# Designing a minibinder for a Mucilaginibacter AIG2-like protein

The target is a gamma-glutamylcyclotransferase AIG2-like domain-containing protein from Mucilaginibacter, possibly just one domain of it.

Target sequence: MNLRVTSDTSVVKKTPPHLLFVYGTLLQPGNEFADYLNQHCKFITRGKLKGILYDIGEYPGLILNDTTGYVFGNIYQIDKEDVLKELDIYEGVGPDEEQPNLYLRLSLPIETDSGSMQAWVYVYNRPIDRLPVIASGNYAEYLKFKA

Starting binder: NKIREAVEKAEKEFPELPFTERQRKMIQKLLEEVKELVAKGEETEEVYLILLRIGARLRRRRQRRRQEQ

Folding the sequences together gives this model.
């Protein structure tokens, strides 16, 4: 029997879970939203993404760049769409947040020990003139010497 | 009580930050909603999430003021 996968022109919806690459304050113990994230999301693996990490002040910012080092972070699985919506609000993404939004949420390939994984990334969306570069690409490491 | 501490912190910091009129109205409404829920003894995840939203906006405005000096 050779049935069409698109009978009645509909496909059974099976939405894969969202993956999120976290490189900043959400990795920090004691951050209130990090606690929320850890309650509702599952750690998958470590990863890295080509880019430049800047010290904005209260939080870091990632700028995509193909010709320099890496930004290091963790990949989490988000099963509930509501968690992703809350994360957008937290990161200042959306029409109700200040314009231009602080970050943009992009789906990008993240390098991991097990290969490339597609994940959401919050990429910084404001000017970076004269902001310090975090040369290591590792925000947690950087904070040890900043404070 | 972390929720009450967060409300007090937000009420102290909010007036000190140069929000736009639209932003001020939104945050003020959220803060009043939280205060009403806390007064009724409702310390739910919903209240906590509202406080996280307020906190994030305060932090971003504080950072932006620092950058605009």
């Amino acid at each position: 029997m050779n049935l069409r996968v698109t009978s009645d022109t509909s496909v059974v919806k099976k939405t894969p879970p969202h993956l999120l690459f976290v490189y900043g304050t959400l990795l920090q113990p004691g951050n209130e939203f990090a606690d929320y994230l850890n309650q509702h999301c599952k750690f998958i693996t470590r990863g890295k993404l080509k880019g430049i990490l800047y010290d904005i002040g209260e939080y870091p910012g990632l700028i995509l760049n193909d010709t320099t080092g890496y930004v290091f972070g963790n990949i989490y699985q988000i099963d509930k769409e509501d968690v992703l919506k809350e994360l957008d609000i937290y990161e200042g993404v959306g029409p109700d947040e200040e314009q231009p939004n602080l970050y943009l949420r992009l789906s990008l390939p993240i390098e991991t020990d097990s290969g490339s994984m597609q994940a959401w990334v919050y990429v910084y969306n404001r000017p970076i003139d004269r902001l310090p570069v975090i040369a290591s690409g590792n925000y947690a490491e950087y904070l040890k010497f900043k404070a | 009580n972390k929720i009450r501490e967060a409300v007090e912190k937000a009420e102290k910091e909010f007036p000190e930050l140069p929000f736009t009129e639209r932003q001020r109205k939104m945050i003020q409404k959220l803060l009043e909603e939280v205060k009403e829920l806390v007064a009724k003894g409702e310390e739910t995840e919903e209240v906590y999430l509202i406080l996280l939203r307020i906190g994030a906006r305060l932090r971003r405005r504080r950072q932006r003021r620092r950058q605009e000096q």

The target's site combines helices bearing Phe33, Tyr36, Glu86 and Tyr90 with loops bearing Ile56, Glu58, Tyr59 and the acidic run Asp96 to Glu98. The 69-residue binder meets it mainly through helix 3.

None of these binders has been made or assayed, so every structure and outcome is a prediction. Each step changes the current lead, initially the starting binder.

## Step 1

Problem: What does L52I + R66K do in helix 3?

Solution: It gives a better predicted binder and becomes the current lead. Ile52 keeps leucine's contacts with target Glu32 and Phe33 and adds Tyr90, while Lys66 gives up a salt bridge to target Glu58. The branched side chain may fit more snugly, but neither replacement is tried alone.

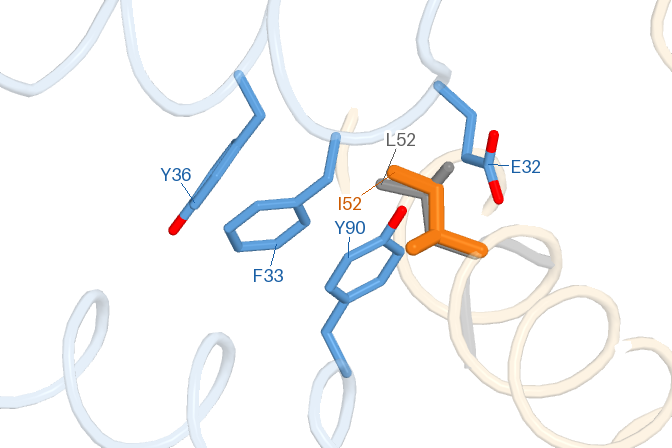
L52I beside target Glu32, Phe33, Tyr36 and Tyr90, with the old side chain gray, the new orange and the target blue. These views use one predicted model apiece and draw its polar contacts as dashes; the text goes by what most predictions agree on, which may be fewer bonds.

## Step 2

Problem: How does Q63F + R64S fare in helix 3?

Solution: The variant is far less likely to bind, by the model. Phe63 touches target Ile56 and Gly57 but cannot make glutamine's hydrogen bonds to the backbone of Ile56 and Glu58. Short Ser64 loses arginine's salt bridge to target Glu98.

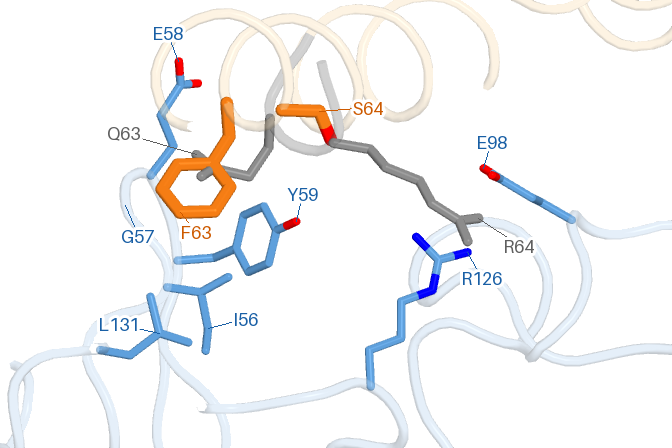
Q63F + R64S near target Ile56, Glu58 and Glu98.

## Step 3

Problem: What follows from R53K + Q63W?

Solution: Predicted binding is far poorer, and no reliable pose emerges. Binder Arg53 pairs with target Glu86 and rests on Ile89. Lysine keeps that charge, so tryptophan's bulk may be the trouble, though the effects cannot be separated.

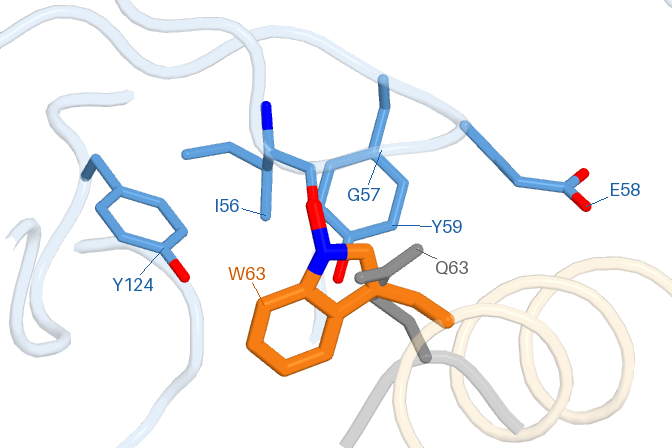
Q63W beside target Ile56, Glu58 and Tyr59.

## Step 4

Problem: How does helix 3 take R57P + R59N + R61Y?

Solution: The model finds binding much less likely and cannot place the binder confidently. In the current lead, Arg57 pairs with target Glu97, Arg59 with Glu32, and Arg61 grazes Glu98. Removing positive charge and adding a helix-breaking proline could both hurt.

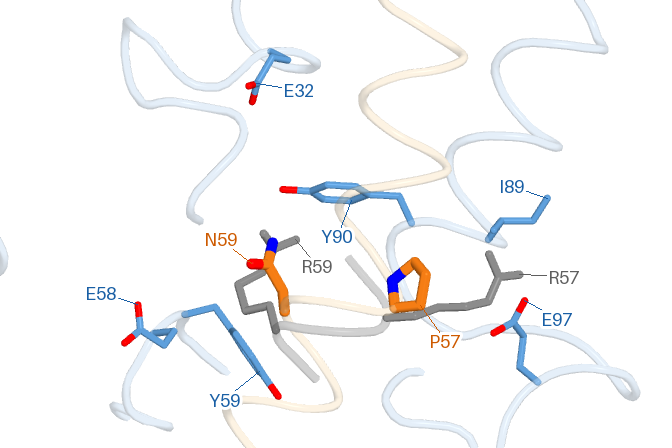
R57P + R59N near target Glu32, Tyr90 and Glu97.

## Step 5

Problem: What does R60I do alone?

Solution: It makes a far poorer predicted binder. Arg60 pairs with target Glu97 and hydrogen-bonds to the backbone of Ile89 and Tyr90; isoleucine retains only the packing against Leu102. Binder Ile52 also loses target Tyr90. In this setting, the polar links appear to matter.

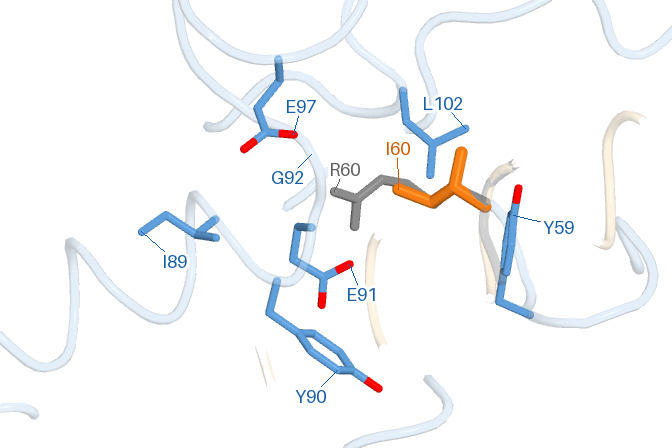
R60I among target Ile89, Tyr90, Glu97 and Leu102.

## Step 6

Problem: What is the effect of R53P + A56L + R62N?

Solution: Binding is far less likely, by the model, with no dependable pose. The arginines that pair with target Glu86 and Glu58 are gone. Proline may also distort helix 3, and leucine may not fit where binder Ala56 meets target Tyr90.

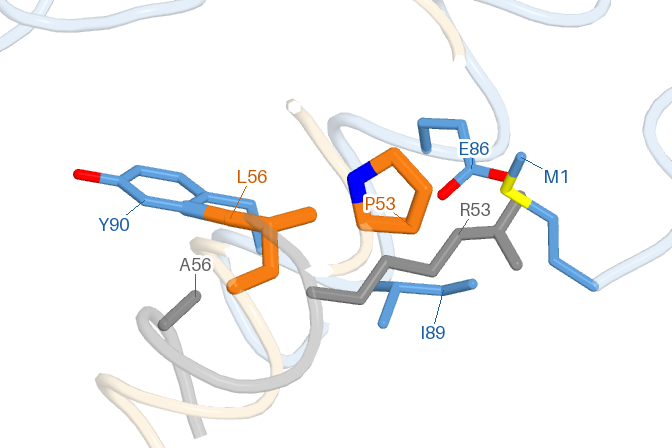
R53P + A56L near target Glu86, Ile89 and Tyr90.

## Step 7

Problem: Does Y48R in helix 3 change anything?

Solution: Predicted binding is about the same, and the current lead stays. Tyrosine's hydrogen bond to the backbone of target Glu32 disappears and arginine finds no lasting partner, so that bond seems dispensable.

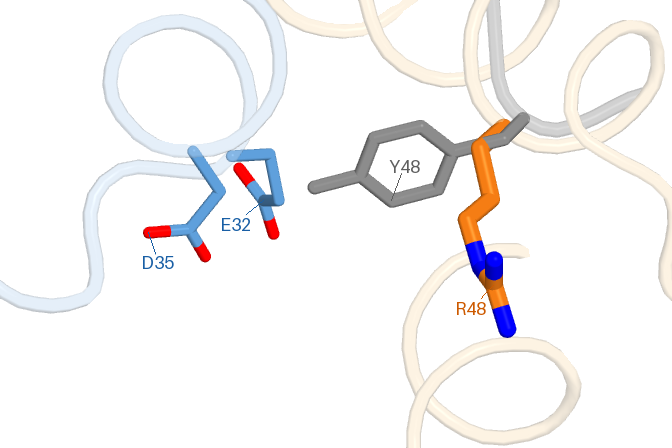
Y48R near target Glu32 and Asp35.

## Step 8

Problem: How does the binder respond to E32K + I52L + R53Y?

Solution: It becomes a much poorer predicted binder, and its pose shifts. Binder position 32, in helix 2, has no steady contact either way. Leu52 trades target Tyr90 for Tyr36, and Tyr53 touches target Glu86 without arginine's salt bridge, a plausible cost.

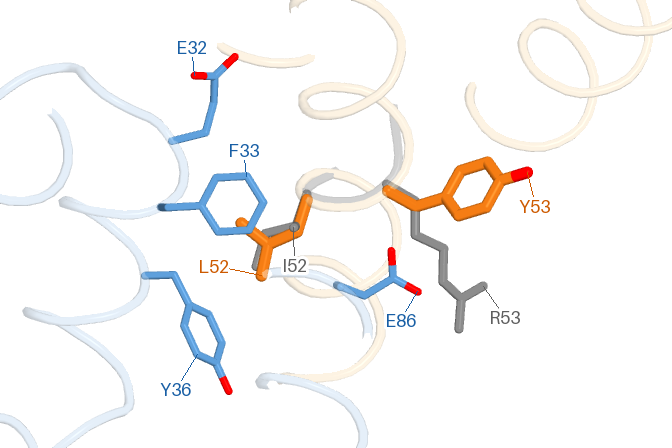
I52L + R53Y near target Phe33, Tyr36 and Glu86, with the old binder laid onto the new pose.

## Step 9

Problem: What does M26I do in helix 2?

Solution: The variant is more likely to bind, by the model, and becomes the current lead. Both side chains only brush target Asp96. However, binder Gln23 and Arg64 gain hydrogen bonds to the backbone of target Asp96 and Gln99, respectively, suggesting an indirect benefit, although binder Arg59 loses its packing on Tyr90.

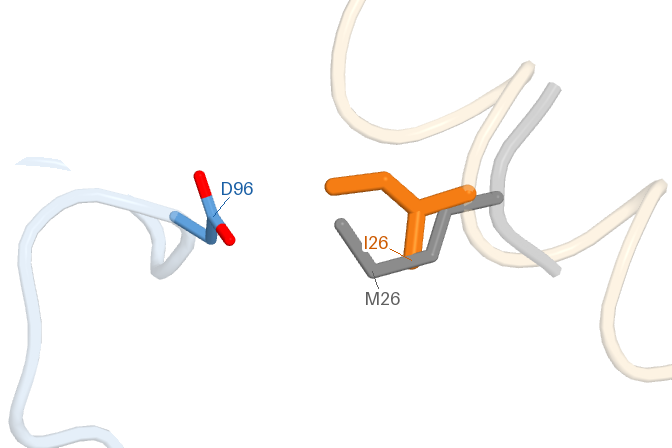
M26I near target Asp96.

## Step 10

Problem: What comes of R62F + R64L?

Solution: This is a poorer predicted binder. Phe62 touches target Glu58 without pairing charges. Leu64 removes a like-charge approach to target Arg126 but forfeits the Glu98 salt bridge and Gln99 hydrogen bond, apparently a bad exchange.

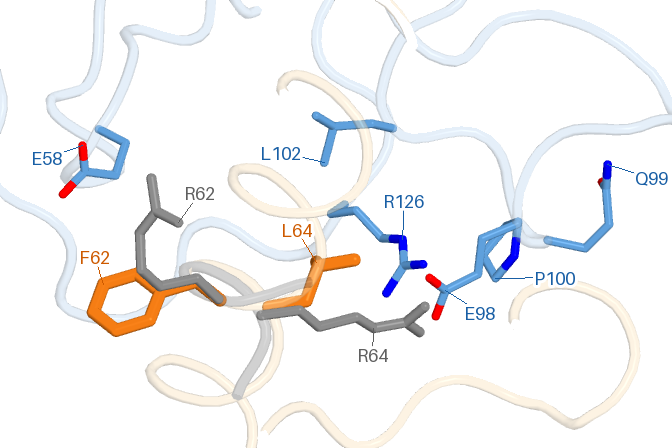
R62F + R64L near target Glu58, Glu98 and Arg126.

## Step 11

Problem: How does A56Y + R57M turn out?

Solution: Modelled binding is far less likely, and the pose is uncertain. Tyrosine may crowd target Tyr90, where alanine sits closely, and neutral methionine cannot replace arginine's salt bridge to target Glu97.

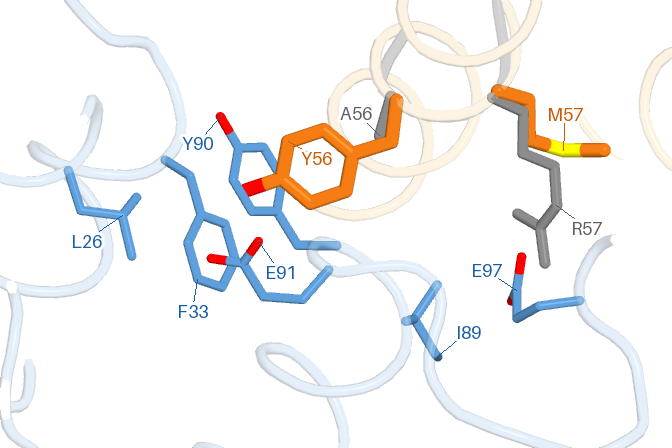
A56Y + R57M near target Tyr90 and Glu97, with the variant laid onto the earlier pose.

## Step 12

Problem: What about I52M + R62N + Q63Y?

Solution: The result is a poorer predicted binder. Met52 loses target Tyr90, and Asn62 loses the Glu58 salt bridge. Tyr63 hydrogen-bonds to the backbone of target Ile56 but no longer to Glu58. Any of these losses could contribute.

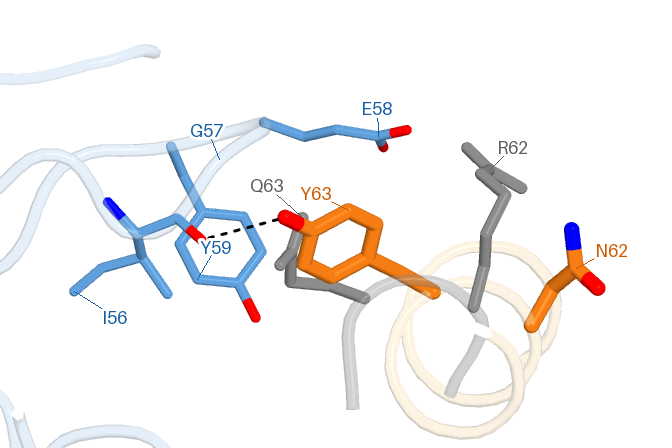
R62N + Q63Y beside target Ile56, Glu58 and Tyr59.

## Step 13

Problem: Where does I52M + Q63T + R65H leave the design?

Solution: Predicted binding is essentially unchanged, so the current lead stays. Met52 swaps target Tyr90 for Tyr36. Thr63 still rests on target Ile56 and Tyr59, without glutamine's backbone hydrogen bonds. Neither residue at binder position 65 makes steady contact.

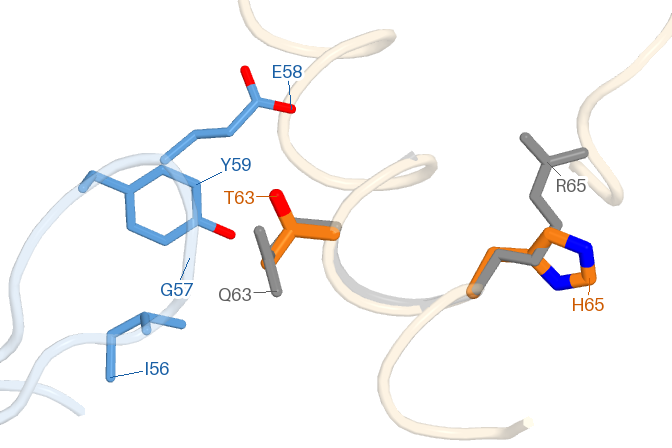
Q63T + R65H near target Ile56 and Tyr59.

## Step 14

Problem: What does R22E do in helix 2?

Solution: By the model, the variant is far less likely to bind. The salt bridge to target Asp96 vanishes, as does binder Gln23's hydrogen bond to that residue's backbone. The acidic loop probably repels the new glutamate.

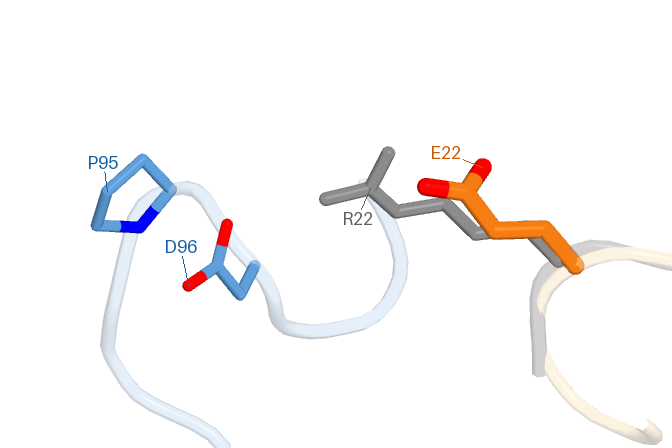
R22E near target Pro95 and Asp96.

## Step 15

Problem: How does R22L + Q23Y + Q63M perform?

Solution: It is a far poorer predicted binder, lacking a trustworthy pose. The replacements remove the side chains that hold target Asp96 and hydrogen-bond to Ile56 and Glu58. Losing Arg22 may matter here too, but it is not isolated.

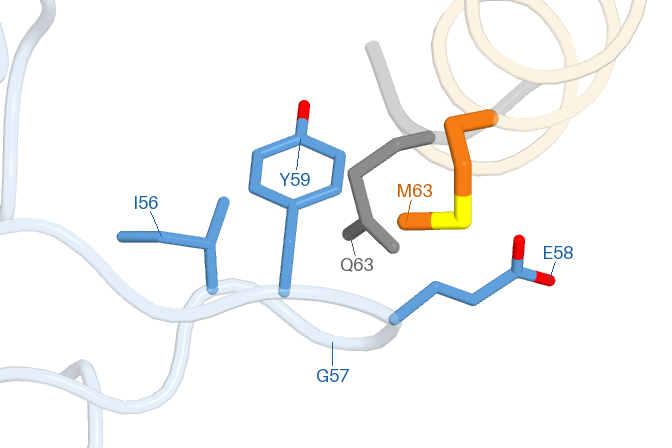
Q63M beside target Ile56, Glu58 and Tyr59.

## Step 16

Problem: Does L30N in helix 2 matter?

Solution: The model rates binding about equally likely, and the current lead stays. Neither side chain steadily touches the target, which may explain the indifference.

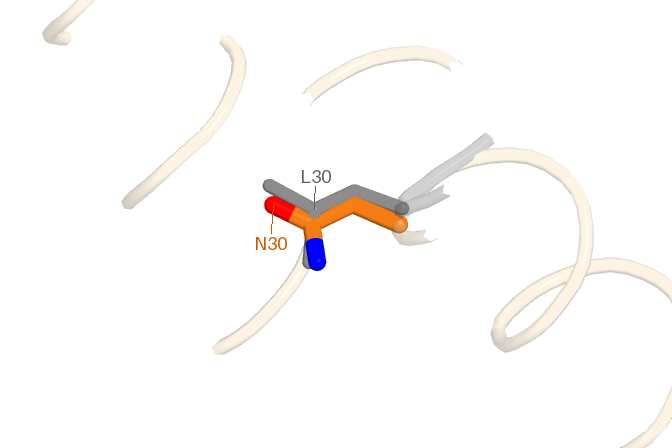
L30N, with no target residue close enough to draw.

## Step 17

Problem: What does I52M + Q63T do?

Solution: It gives a poorer predicted binder. As in step 13, Met52 exchanges target Tyr90 for Tyr36 and Thr63 lacks the backbone hydrogen bonds. The contacts do not explain why adding R65H offsets this.

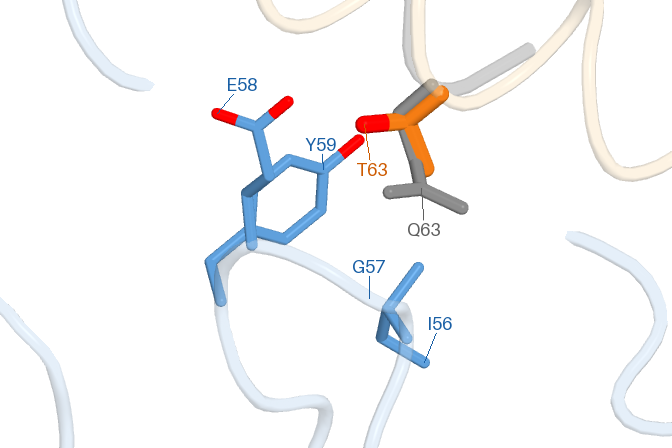
Q63T beside target Ile56, Glu58 and Tyr59.

## Step 18

Problem: What results from R60I + Q63T + Q67L?

Solution: The variant is more likely to bind, by the model, and becomes the current lead. Ile60 packs against target Leu102 and Thr63 against Ile56 and Tyr59, both shedding polar links. Leu67, like glutamine, only skims target Ile56, Tyr124 and Leu131. Binder Arg59 regains packing on target Tyr90 but loses its Glu32 salt bridge. Since R60I alone is far poorer in the model, the benefit seems to depend on context, and the contacts do not explain it.

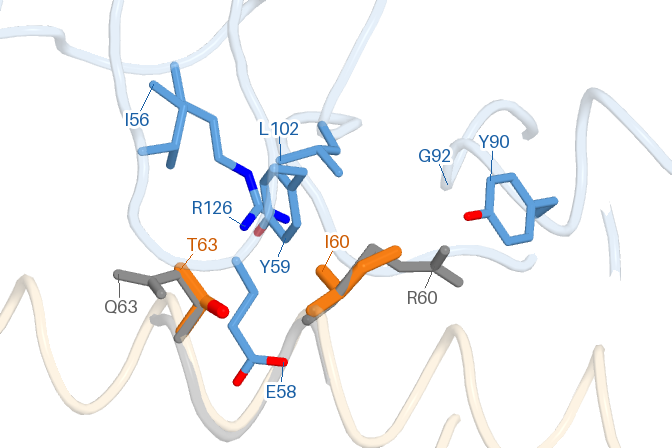
R60I + Q63T near target Ile56, Tyr59 and Leu102.

## What this target wants

The best design carries M26I + L52I + R60I + Q63T + R66K + Q67L. It is a far better predicted binder than the start, with a confidently modelled interface.

Final binder: NKIREAVEKAEKEFPELPFTERQRKIIQKLLEEVKELVAKGEETEEVYLILIRIGARLRIRRTRRKLEQ

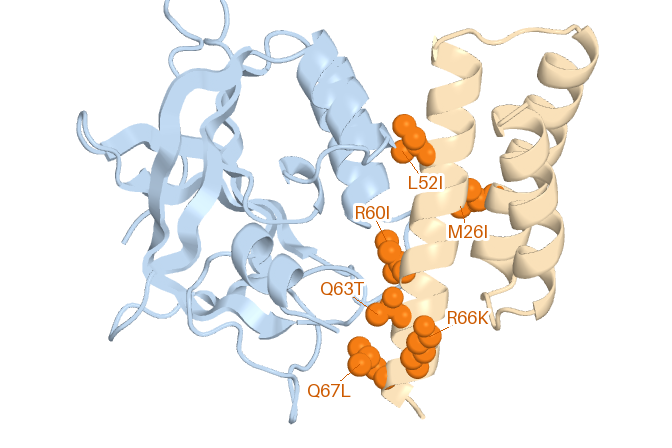
The final complex, with the target pale blue, the binder pale orange and changed side chains as orange spheres.

The predictions favor positive charge facing the target's acids. Binder Arg22 on target Asp96 has the most direct support. Evidence for binder Arg53 on Glu86, Arg57 on Glu97, Arg62 on Glu58, and Arg61 and Arg64 on Glu98 comes only from combined replacements.

They also favor modest nonpolar side chains along the helical face: binder Leu49 against target Tyr36, Ile52 against Phe33, and small Ala56 against Tyr90, where binder Arg59 also packs. Binder Ile26 helps, apparently indirectly. Ile60 and Thr63 are favored together with Leu67; otherwise, arginine and glutamine are the safer choices there.

The predictions argue against an acid at binder position 22 and, less directly, against prolines in helix 3, bulk at 56, aromatic rings at 63 and stripping arginines from the interface.